Engineer: What surface does this minibinder cover?

Analyst: A patch of strand, helix and loop, mixing acidic and hydrophobic side chains, on an ASCH domain-containing protein from Treponema sp. All structures and binding effects here are computed, not measured.

Engineer: The target sequence is MDANEYWIKYKKENNLPDGFKYNGELQFGYDADSINRLNALVLCGVKKAACSTLVSYELDMISVPKKNNYYVLTDSMEQAVCIIKDVNVSIMAFNQMYWELAQKEGEDSSMEEWRESHREYFEDEAIELGTEFNDSSLIVFEEFEVVYK

The binder starts as QSERKAELALKAIKYLAEQLEKQNEDNGPDNFSIDPDILKAAMDLLQENAEYARRRRFPRGSGSSGSADSEYRAARAALYRIVRKAEDSSDDDQ

Here is the predicted structure of the unmutated complex.
């Protein structure tokens, strides 16, 4: 079932207005194995957040998420697996992140592990995008809940 | 299919970026101007591929490779900056 069909089913089952729209499709990961693994973490309630650099939204030409945004998560075959709703969005400098918030991503065992893995990724991404990343760079931390599966 | 589509998009993006740079050279940096048909083609290409970028959120264990997806994203970001510069020069109502 594709994302649009899945969204219509969700609206019907929950008596939501016909004009109520979702904010897009979303995948965590880059290949079938990583997408399936991260979707499983979301579905079991371990992964409740995601973190991106603010500049990546501009350079990718996508909207920064807002509270009450809805996304349809898809698998590697672009089939819908669940719907998530953003319940909070925080923008802060990378060095302002703290463990009580960061652990909601569900992918790391400590603040140090979180910081090391995200610094590595954001530095590589910055090279890819032709921009800069450092500890003062702004990040977007979106917290979400599964509202349909 | 997705890899072939990304490869074709990368070639188109690089071509459009080169054409936009040639127009910028002809008009100089202070009078940056762009053929409206080329600008429209670039904007359509960027918008068509924005959904692909939306799907590529931060992944744990991203593969950190110089894959076709990485080159595509880099090329798109470069084209975006060129197009934004052209828009700021041509339609400065903002």
């Amino acid at each position: 079932m594709d994302a649009n069909e899945y969204w219509i089913k969700y609206k019907k089952e929950n008596n939501l207005p016909d004009g109520f729209k979702y904010n897009g499709e979303l995948q965590f990961g880059y290949d079938a194995d990583s997408i399936n693994r991260l979707n499983a973490l979301v579905l079991c309630g371990v992964k409740k957040a995601a973190c991106s650099t603010l500049v990546s939204y501009e350079l990718d030409m996508i909207s920064v998420p807002k509270k009450n945004n809805y996304y349809v998560l898809t698998d590697s075959m672009e089939q819908a697996v669940c719907i998530i709703k953003d319940v909070n969005v925080s923008i802060m400098a990378f060095n302002q992140m703290y463990w009580e918030l960061a652990q909601k991503e569900g992918e790391d065992s400590s603040m140090e592990e979180w910081r090391e893995s995200h610094r590595e990724y954001f530095e590589d991404e910055a090279i890819e995008l032709g921009t800069e990343f450092n500890d003062s760079s702004l990040i977007v931390f979106e917290e979400f809940e599964v509202v349909y599966k | 299919q997705s890899e072939r589509k990304a490869e074709l998009a990368l070639k188109a993006i690089k071509y459009l970026a080169e054409q936009l740079e040639k127009q910028n050279e002809d008009n100089g940096p202070d009078n940056f101007s762009i053929d409206p048909d080329i600008l429209k083609a670039a904007m359509d290409l960027l918008q068509e591929n924005a959904e692909y970028a939306r799907r590529r959120r931060f992944p744990r264990g991203s593969g950190s490779s110089g894959s076709a997806d990485s080159e595509y994203r880099a090329a798109r970001a470069a084209l975006y900056r060129i197009v934004r510069k052209a828009e700021d020069s041509s339609d400065d109502d903002q």

Round 1 is L46I/R60N/R76H. Binder L46 packs on target M61, R60 contacts target E107, D108 and S117, and R76 contacts target D60. Does this reduce affinity?

Analyst: Yes, predicted affinity decreases, and no reliable pose emerges. Losing two arginines beside acidic residues may contribute.

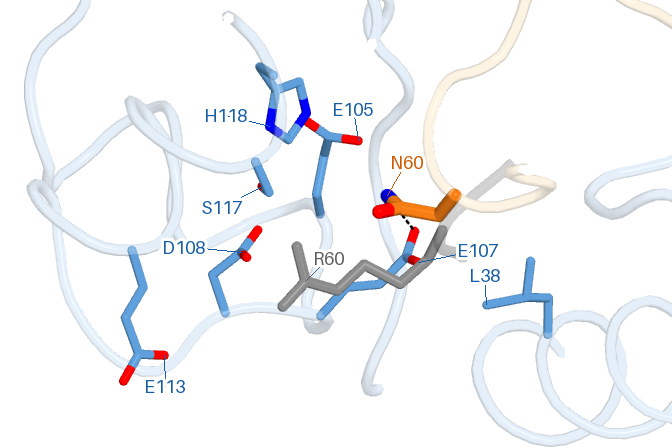
R60N near target E107, D108 and S117, with old side chains gray, new ones orange and target residues blue. The close-ups each come from a single predicted structure, whose polar contacts are dashed; the text follows the consensus of the predictions, so the two can differ.

Engineer: Round 2 is Q47S/R73W/R76A. Q47 grazes target M61, R73 forms salt bridges with target D60 and E125, and R76 also meets D60. Where does this stand?

Analyst: Behind the baseline in predicted binding, with an uncertain pose. Neither tryptophan nor alanine can pair with those acids, a plausible cost.

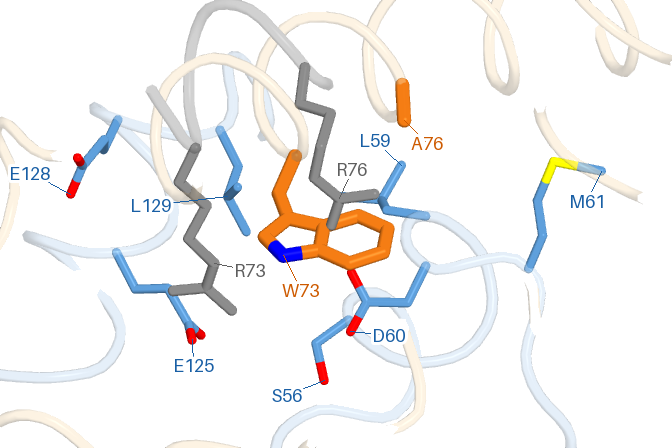
R73W/R76A near target D60 and E125.

Engineer: Round 3 is R56H/P59L. R56 brushes target Q27, and P59 packs on target Y30 and Y121. Is binding worse?

Analyst: No, the predictions are comparable, so the baseline stays. Leucine only skims target Y121, but binder R57 gains a hydrogen bond to target S56, perhaps compensating.

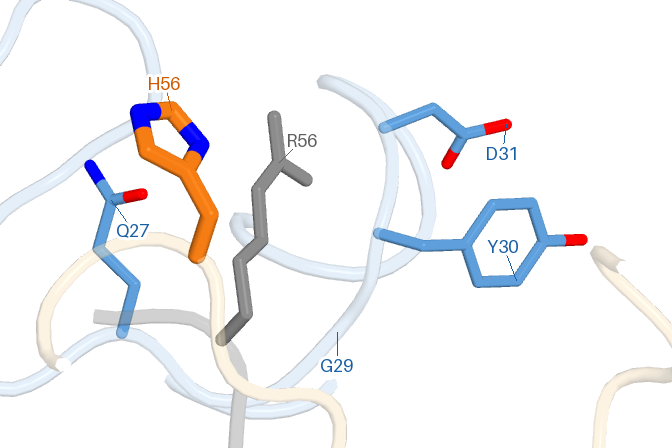
R56H near target Q27 and Y30.

Engineer: Round 4 is R54A/R55Q/F58N/R60G. R54 grazes target E25, R55 forms salt bridges with target E25 and E78, F58 packs on target C51, and R60 holds target E107, D108 and S117. Does this sacrifice strength?

Analyst: No, predicted strength improves, making this the baseline. The pose shifts: binder Q55 and R57 form backbone hydrogen bonds with target E25, and N58 bonds to the backbone of target G29. Pairing along the target's strand may outweigh the lost salt bridges, though no replacement earns individual credit.

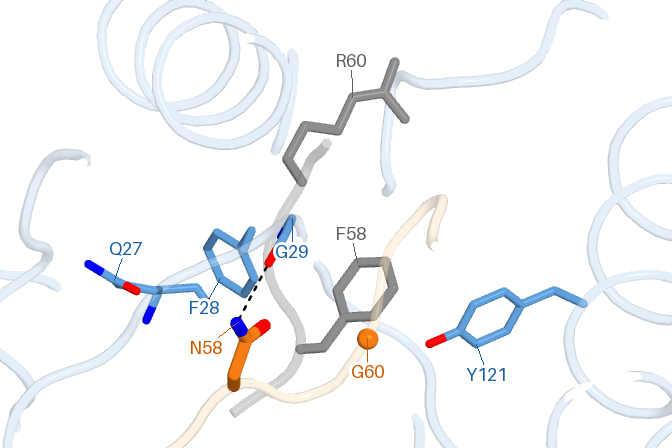
F58N/R60G near target Q27, G29 and Y121, with the old binder overlaid on the new pose.

Engineer: Round 5 is N58Y/G61M/G63Q/A77I. N58 contacts target Q27 and G29, both glycines skim target Y121, and A77 packs on target L59 and L129. Which way would binding move?

Analyst: Downward, the models suggest. The methionine packs on target H118 and Y121, but tyrosine loses the G29 bond and binder R57 leaves target I62. The added bulk may unsettle the strand.

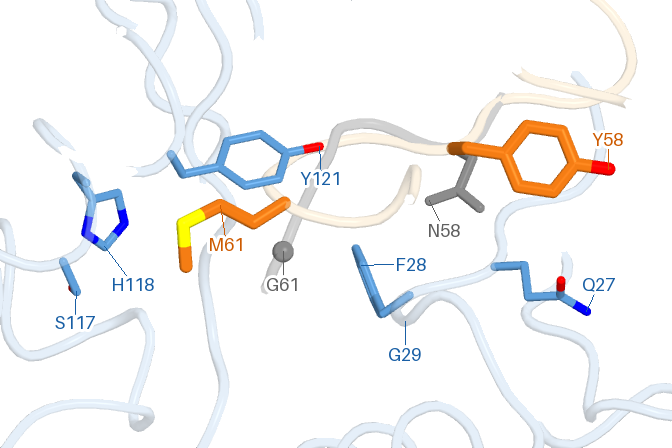
G61M/N58Y near target Q27, G29, H118 and Y121.

Engineer: Round 6 is L45K/P59L/R76N. L45 has no steady contact, P59 now packs on target L26 and F28, and R76 pairs with target D60. Is this tolerated?

Analyst: Yes, predicted affinity even improves, and this becomes the baseline. Leucine keeps the packing and adds backbone hydrogen bonds with target Q27 and G29, while binder R73 takes over the D60 salt bridge. Unlike proline, leucine has a backbone NH to donate. P59L brought no evident gain in round 3, so its value may depend on the shifted pose.

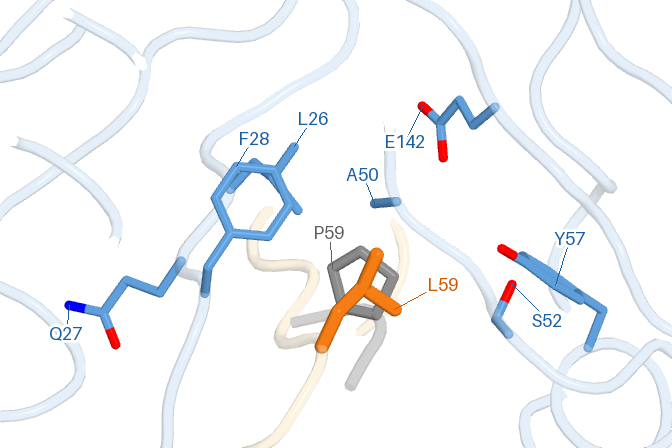
P59L near target L26, Q27 and F28.

Engineer: Round 7 is I34P/A53F. I34 has no steady contact, and A53 grazes target I62. Does affinity fall?

Analyst: No, it is predicted to rise, so both carry forward. Phenylalanine packs on target D60, plausibly covering more surface. The proline makes no steady contact but could stiffen its loop.

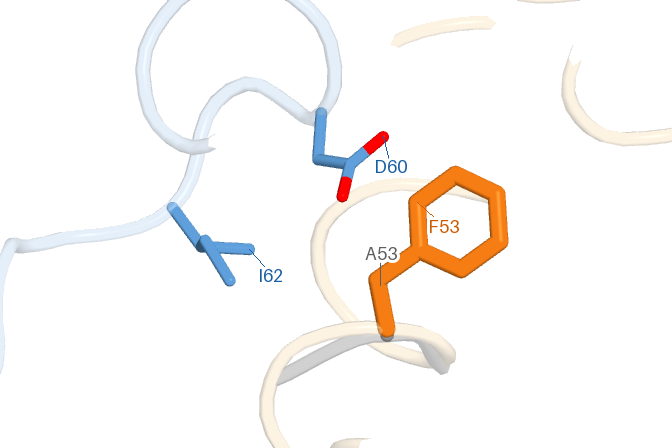
A53F near target D60 and I62.

Engineer: Round 8 is R57W/G61T/R73F/A74H. R57 pairs with the target strand, hydrogen-bonds to target Y57 and Y71, and forms a salt bridge with target E142. G61 brushes target Y30, R73 pairs with target D60 and E125, and A74 packs on target E128. Where does this rank?

Analyst: Far behind in predicted binding, without a dependable pose. Aromatic rings probably cannot replace the arginines' charge pairing.

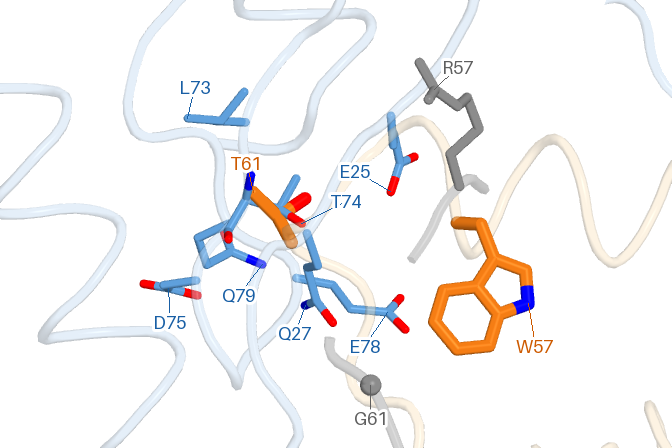
R57W/G61T overlaid on the baseline pose near target E25 and Q27.

Engineer: Round 9 is L46H/F53I/R57M/L59I. L46 rests on target M61, F53 on target D60, and L59 on target L26 and F28, while R57 holds its polar network. Is this a poorer binder?

Analyst: Yes, much poorer by prediction, with no trustworthy pose. Methionine is long like arginine but uncharged, one of several possible causes.

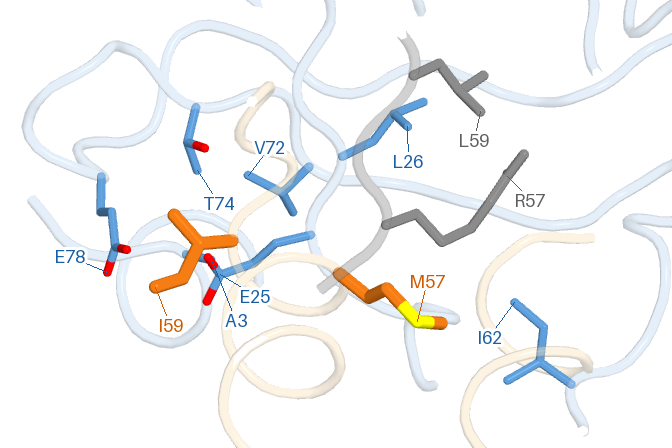
R57M/L59I overlaid on the baseline pose near target E25 and L26.

Engineer: Round 10 is A50S/R56K/R57Y/N58L. A50 packs on target M61, R56 pairs with target E25 and E78, R57 with target E142, and N58 bonds to target Q27. Is strength sacrificed?

Analyst: Yes, heavily, in the models. Lysine keeps only the E78 salt bridge, and leucine merely packs on Q27. Tyrosine hydrogen-bonds to E142 but loses the salt bridge and the bonds to both target tyrosines. The thinner polar network is the likely cost.

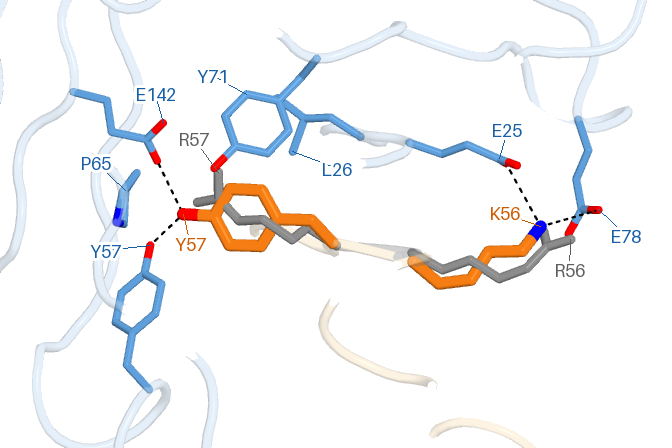
R57Y/R56K near target E25, Y71, E78 and E142.

Engineer: Round 11 is F53A/N58R/L59F/G60R. F53 packs on target D60, N58 bonds to target Q27, L59 packs on target L26 and F28, and G60's backbone bonds to target Y30 and Y121. Where would binding go?

Analyst: Probably nowhere: the prediction is flat, and the baseline stays. Binder F59 keeps the strand pairing and also reaches target A50 and C51, perhaps offsetting the contacts lost at the other three positions.

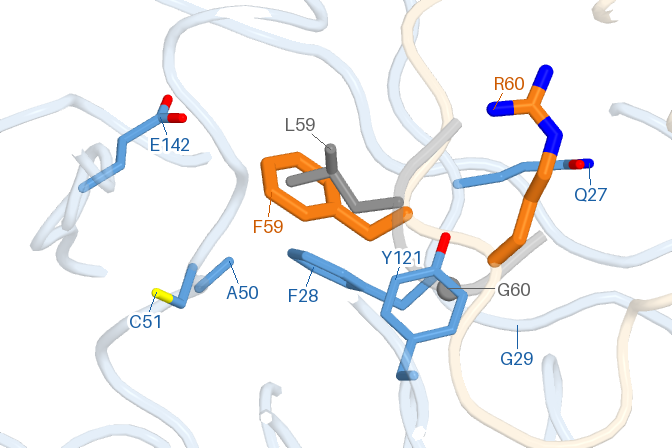
L59F/G60R near target F28, A50, C51 and Y121.

Engineer: Round 12 is L46I/R57Y/S64N/Y80R. L46 meets target M61, R57 pairs with target E142, S64 has no steady partner, and Y80 packs on target E58, L59 and M61. Is that tolerated?

Analyst: No, predicted affinity drops sharply, and the pose is unresolved. Disturbing both the strand's network and the helices' packing could explain it.

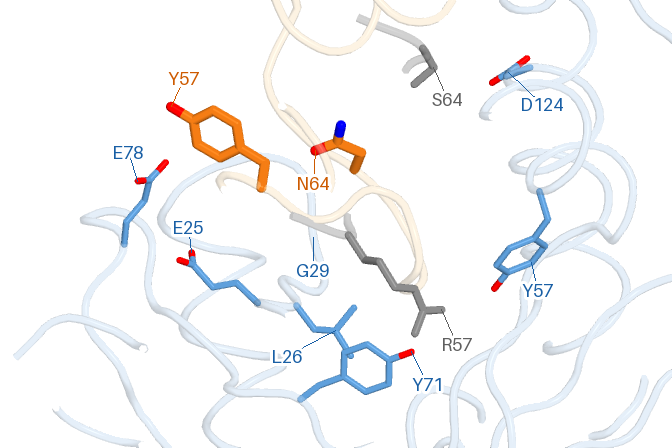
R57Y/S64N overlaid on the baseline pose near target L26, Y57 and Y71.

Engineer: Round 13 is L46I/A77G. These residues pack on target M61 and L129, respectively. Does affinity decrease?

Analyst: Yes, steeply in the prediction, with no reliable pose. Isoleucine branches close to the backbone and glycine has no side chain, so either could loosen packing or destabilize its helix.

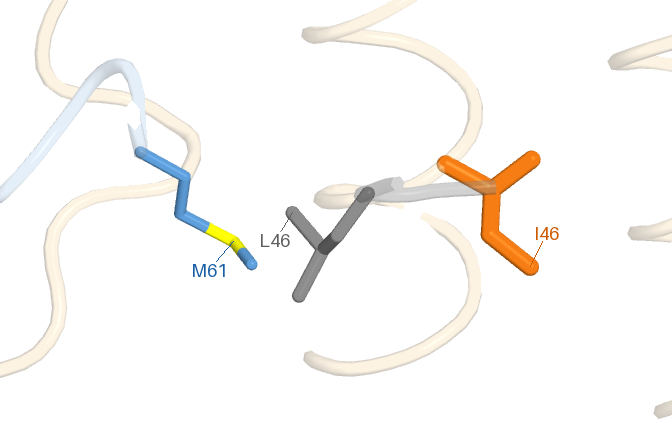
L46I overlaid on the baseline pose near target M61.

Engineer: Round 14 is L46V/Q55K/N58T/S70Y. L46 packs on target M61, while the others hydrogen-bond to target E25, Q27 and E128, respectively. How does it compare?

Analyst: Far behind the baseline in computed binding. The M61 and E25 contacts persist, but threonine and tyrosine trade hydrogen bonds for packing, and binder Y80 loses its bond to target E58. New bonds from binder S62 apparently cannot compensate.

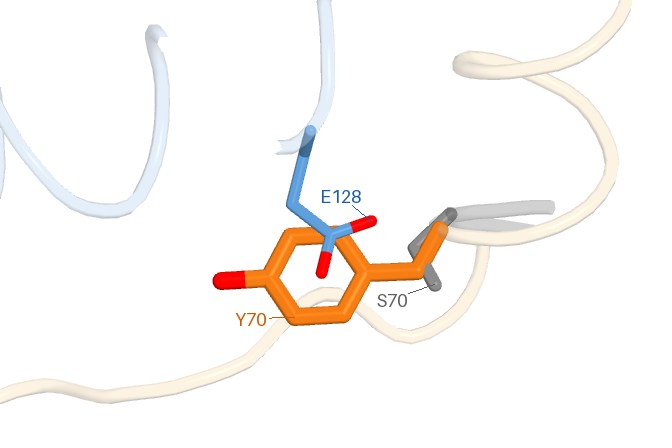
S70Y near target E128.

Engineer: Round 15 is R56Q/L59A/S70Q/R81D. R56 pairs with target E25 and E78, L59 packs on target L26 and F28, S70 bonds to target E128, and R81 to the backbone of target L129. Is binding worse?

Analyst: Yes, predicted to be far worse, with the pose in doubt. Shrinking the leucine and removing positive charge near an acidic surface are both plausible causes.

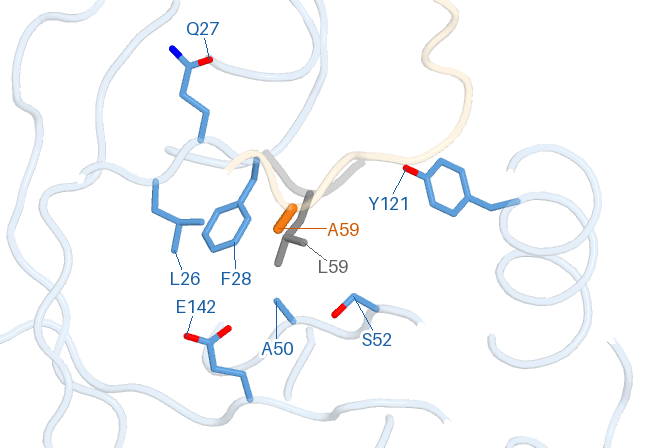
L59A near target L26 and F28.

Engineer: Round 16 is R57A/N58S/G61S/R73E. R57 pairs with target E142, N58 bonds to target Q27, G61 skims target Y30, and R73 pairs with target D60 and E125. Does this cost strength?

Analyst: Yes, a great deal by prediction, and no convincing pose appears. Alanine cannot sustain R57's side-chain network, and glutamate would likely repel R73's partners.

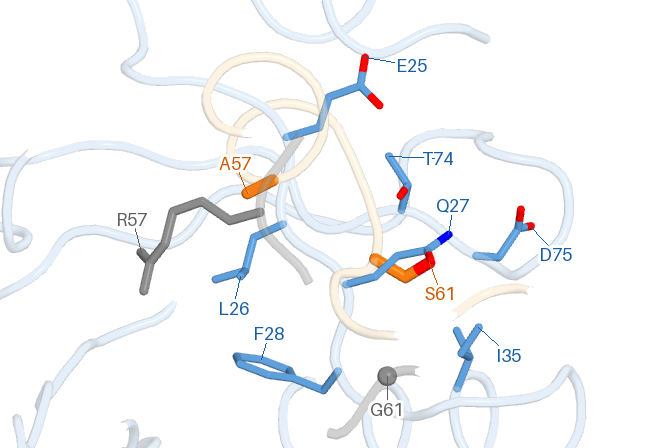
R57A/G61S overlaid on the baseline pose near target E25, L26 and Q27.

Engineer: Round 17 is A50Y/F53H/G63N. A50 packs on target M61, F53 on target D60, and G63 has no steady contact. Which way would binding move?

Analyst: Far downward, the models suggest. Tyrosine still packs on M61, histidine leaves D60, and asparagine reaches target Y30. Binder R56 loses target E78 and R57 its bond to target Y71, so crowding at the helix may disturb the strand.

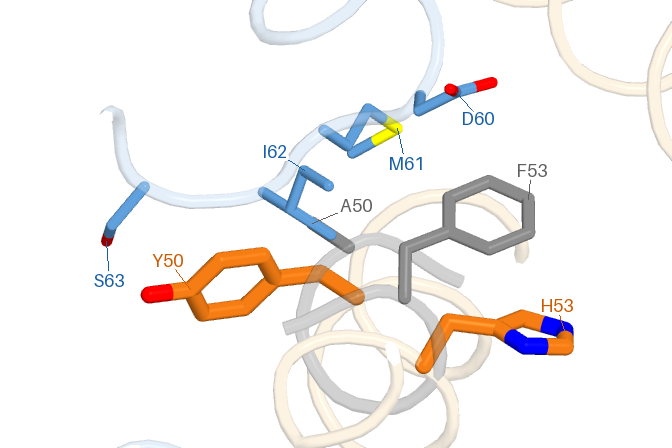
A50Y/F53H near target D60, M61 and I62.

Engineer: Which design is best overall?

Analyst: The round 7 design, combining rounds 4, 6 and 7. It is predicted to bind far better than the start, with a confidently modelled interface.

Its sequence is QSERKAELALKAIKYLAEQLEKQNEDNGPDNFSPDPDILKAAMDKLQENAEYFAQRRNLGGSGSSGSADSEYRAANAALYRIVRKAEDSSDDDQ

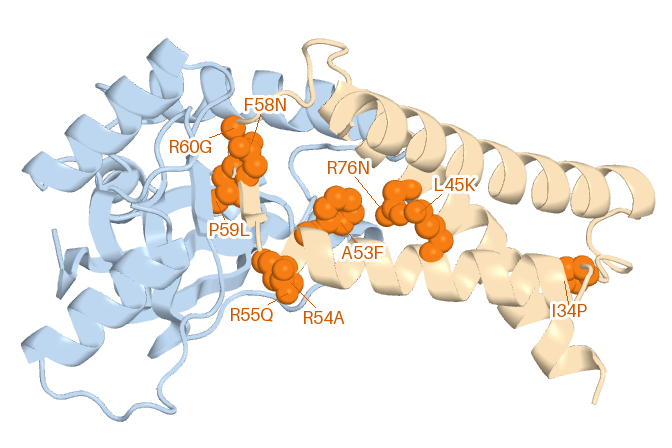
The final complex, with the target pale blue, the binder pale orange and changed side chains as orange spheres.

Engineer: What does this target want from a binder?

Analyst: The predictions favor backbone pairing between binder positions 55 to 60 and target E25 through Y30. Along that stretch they favor R56 for target E25 and E78, R57 for target Y57, Y71 and E142, and leucine or possibly phenylalanine at 59 over target L26 and F28.

On the helices, they favor binder L46, a small residue at 50 and Y80 around target M61, R73 against target D60 and E125, and A77 on target L129. Binder F53 may help, though round 11 stays level without it.

They argue against proline in the paired strand, against replacing binder L46, R57 or R73, and against trading hydrogen bonds for bulk. Because the replacements come in groups, each of these preferences remains an inference.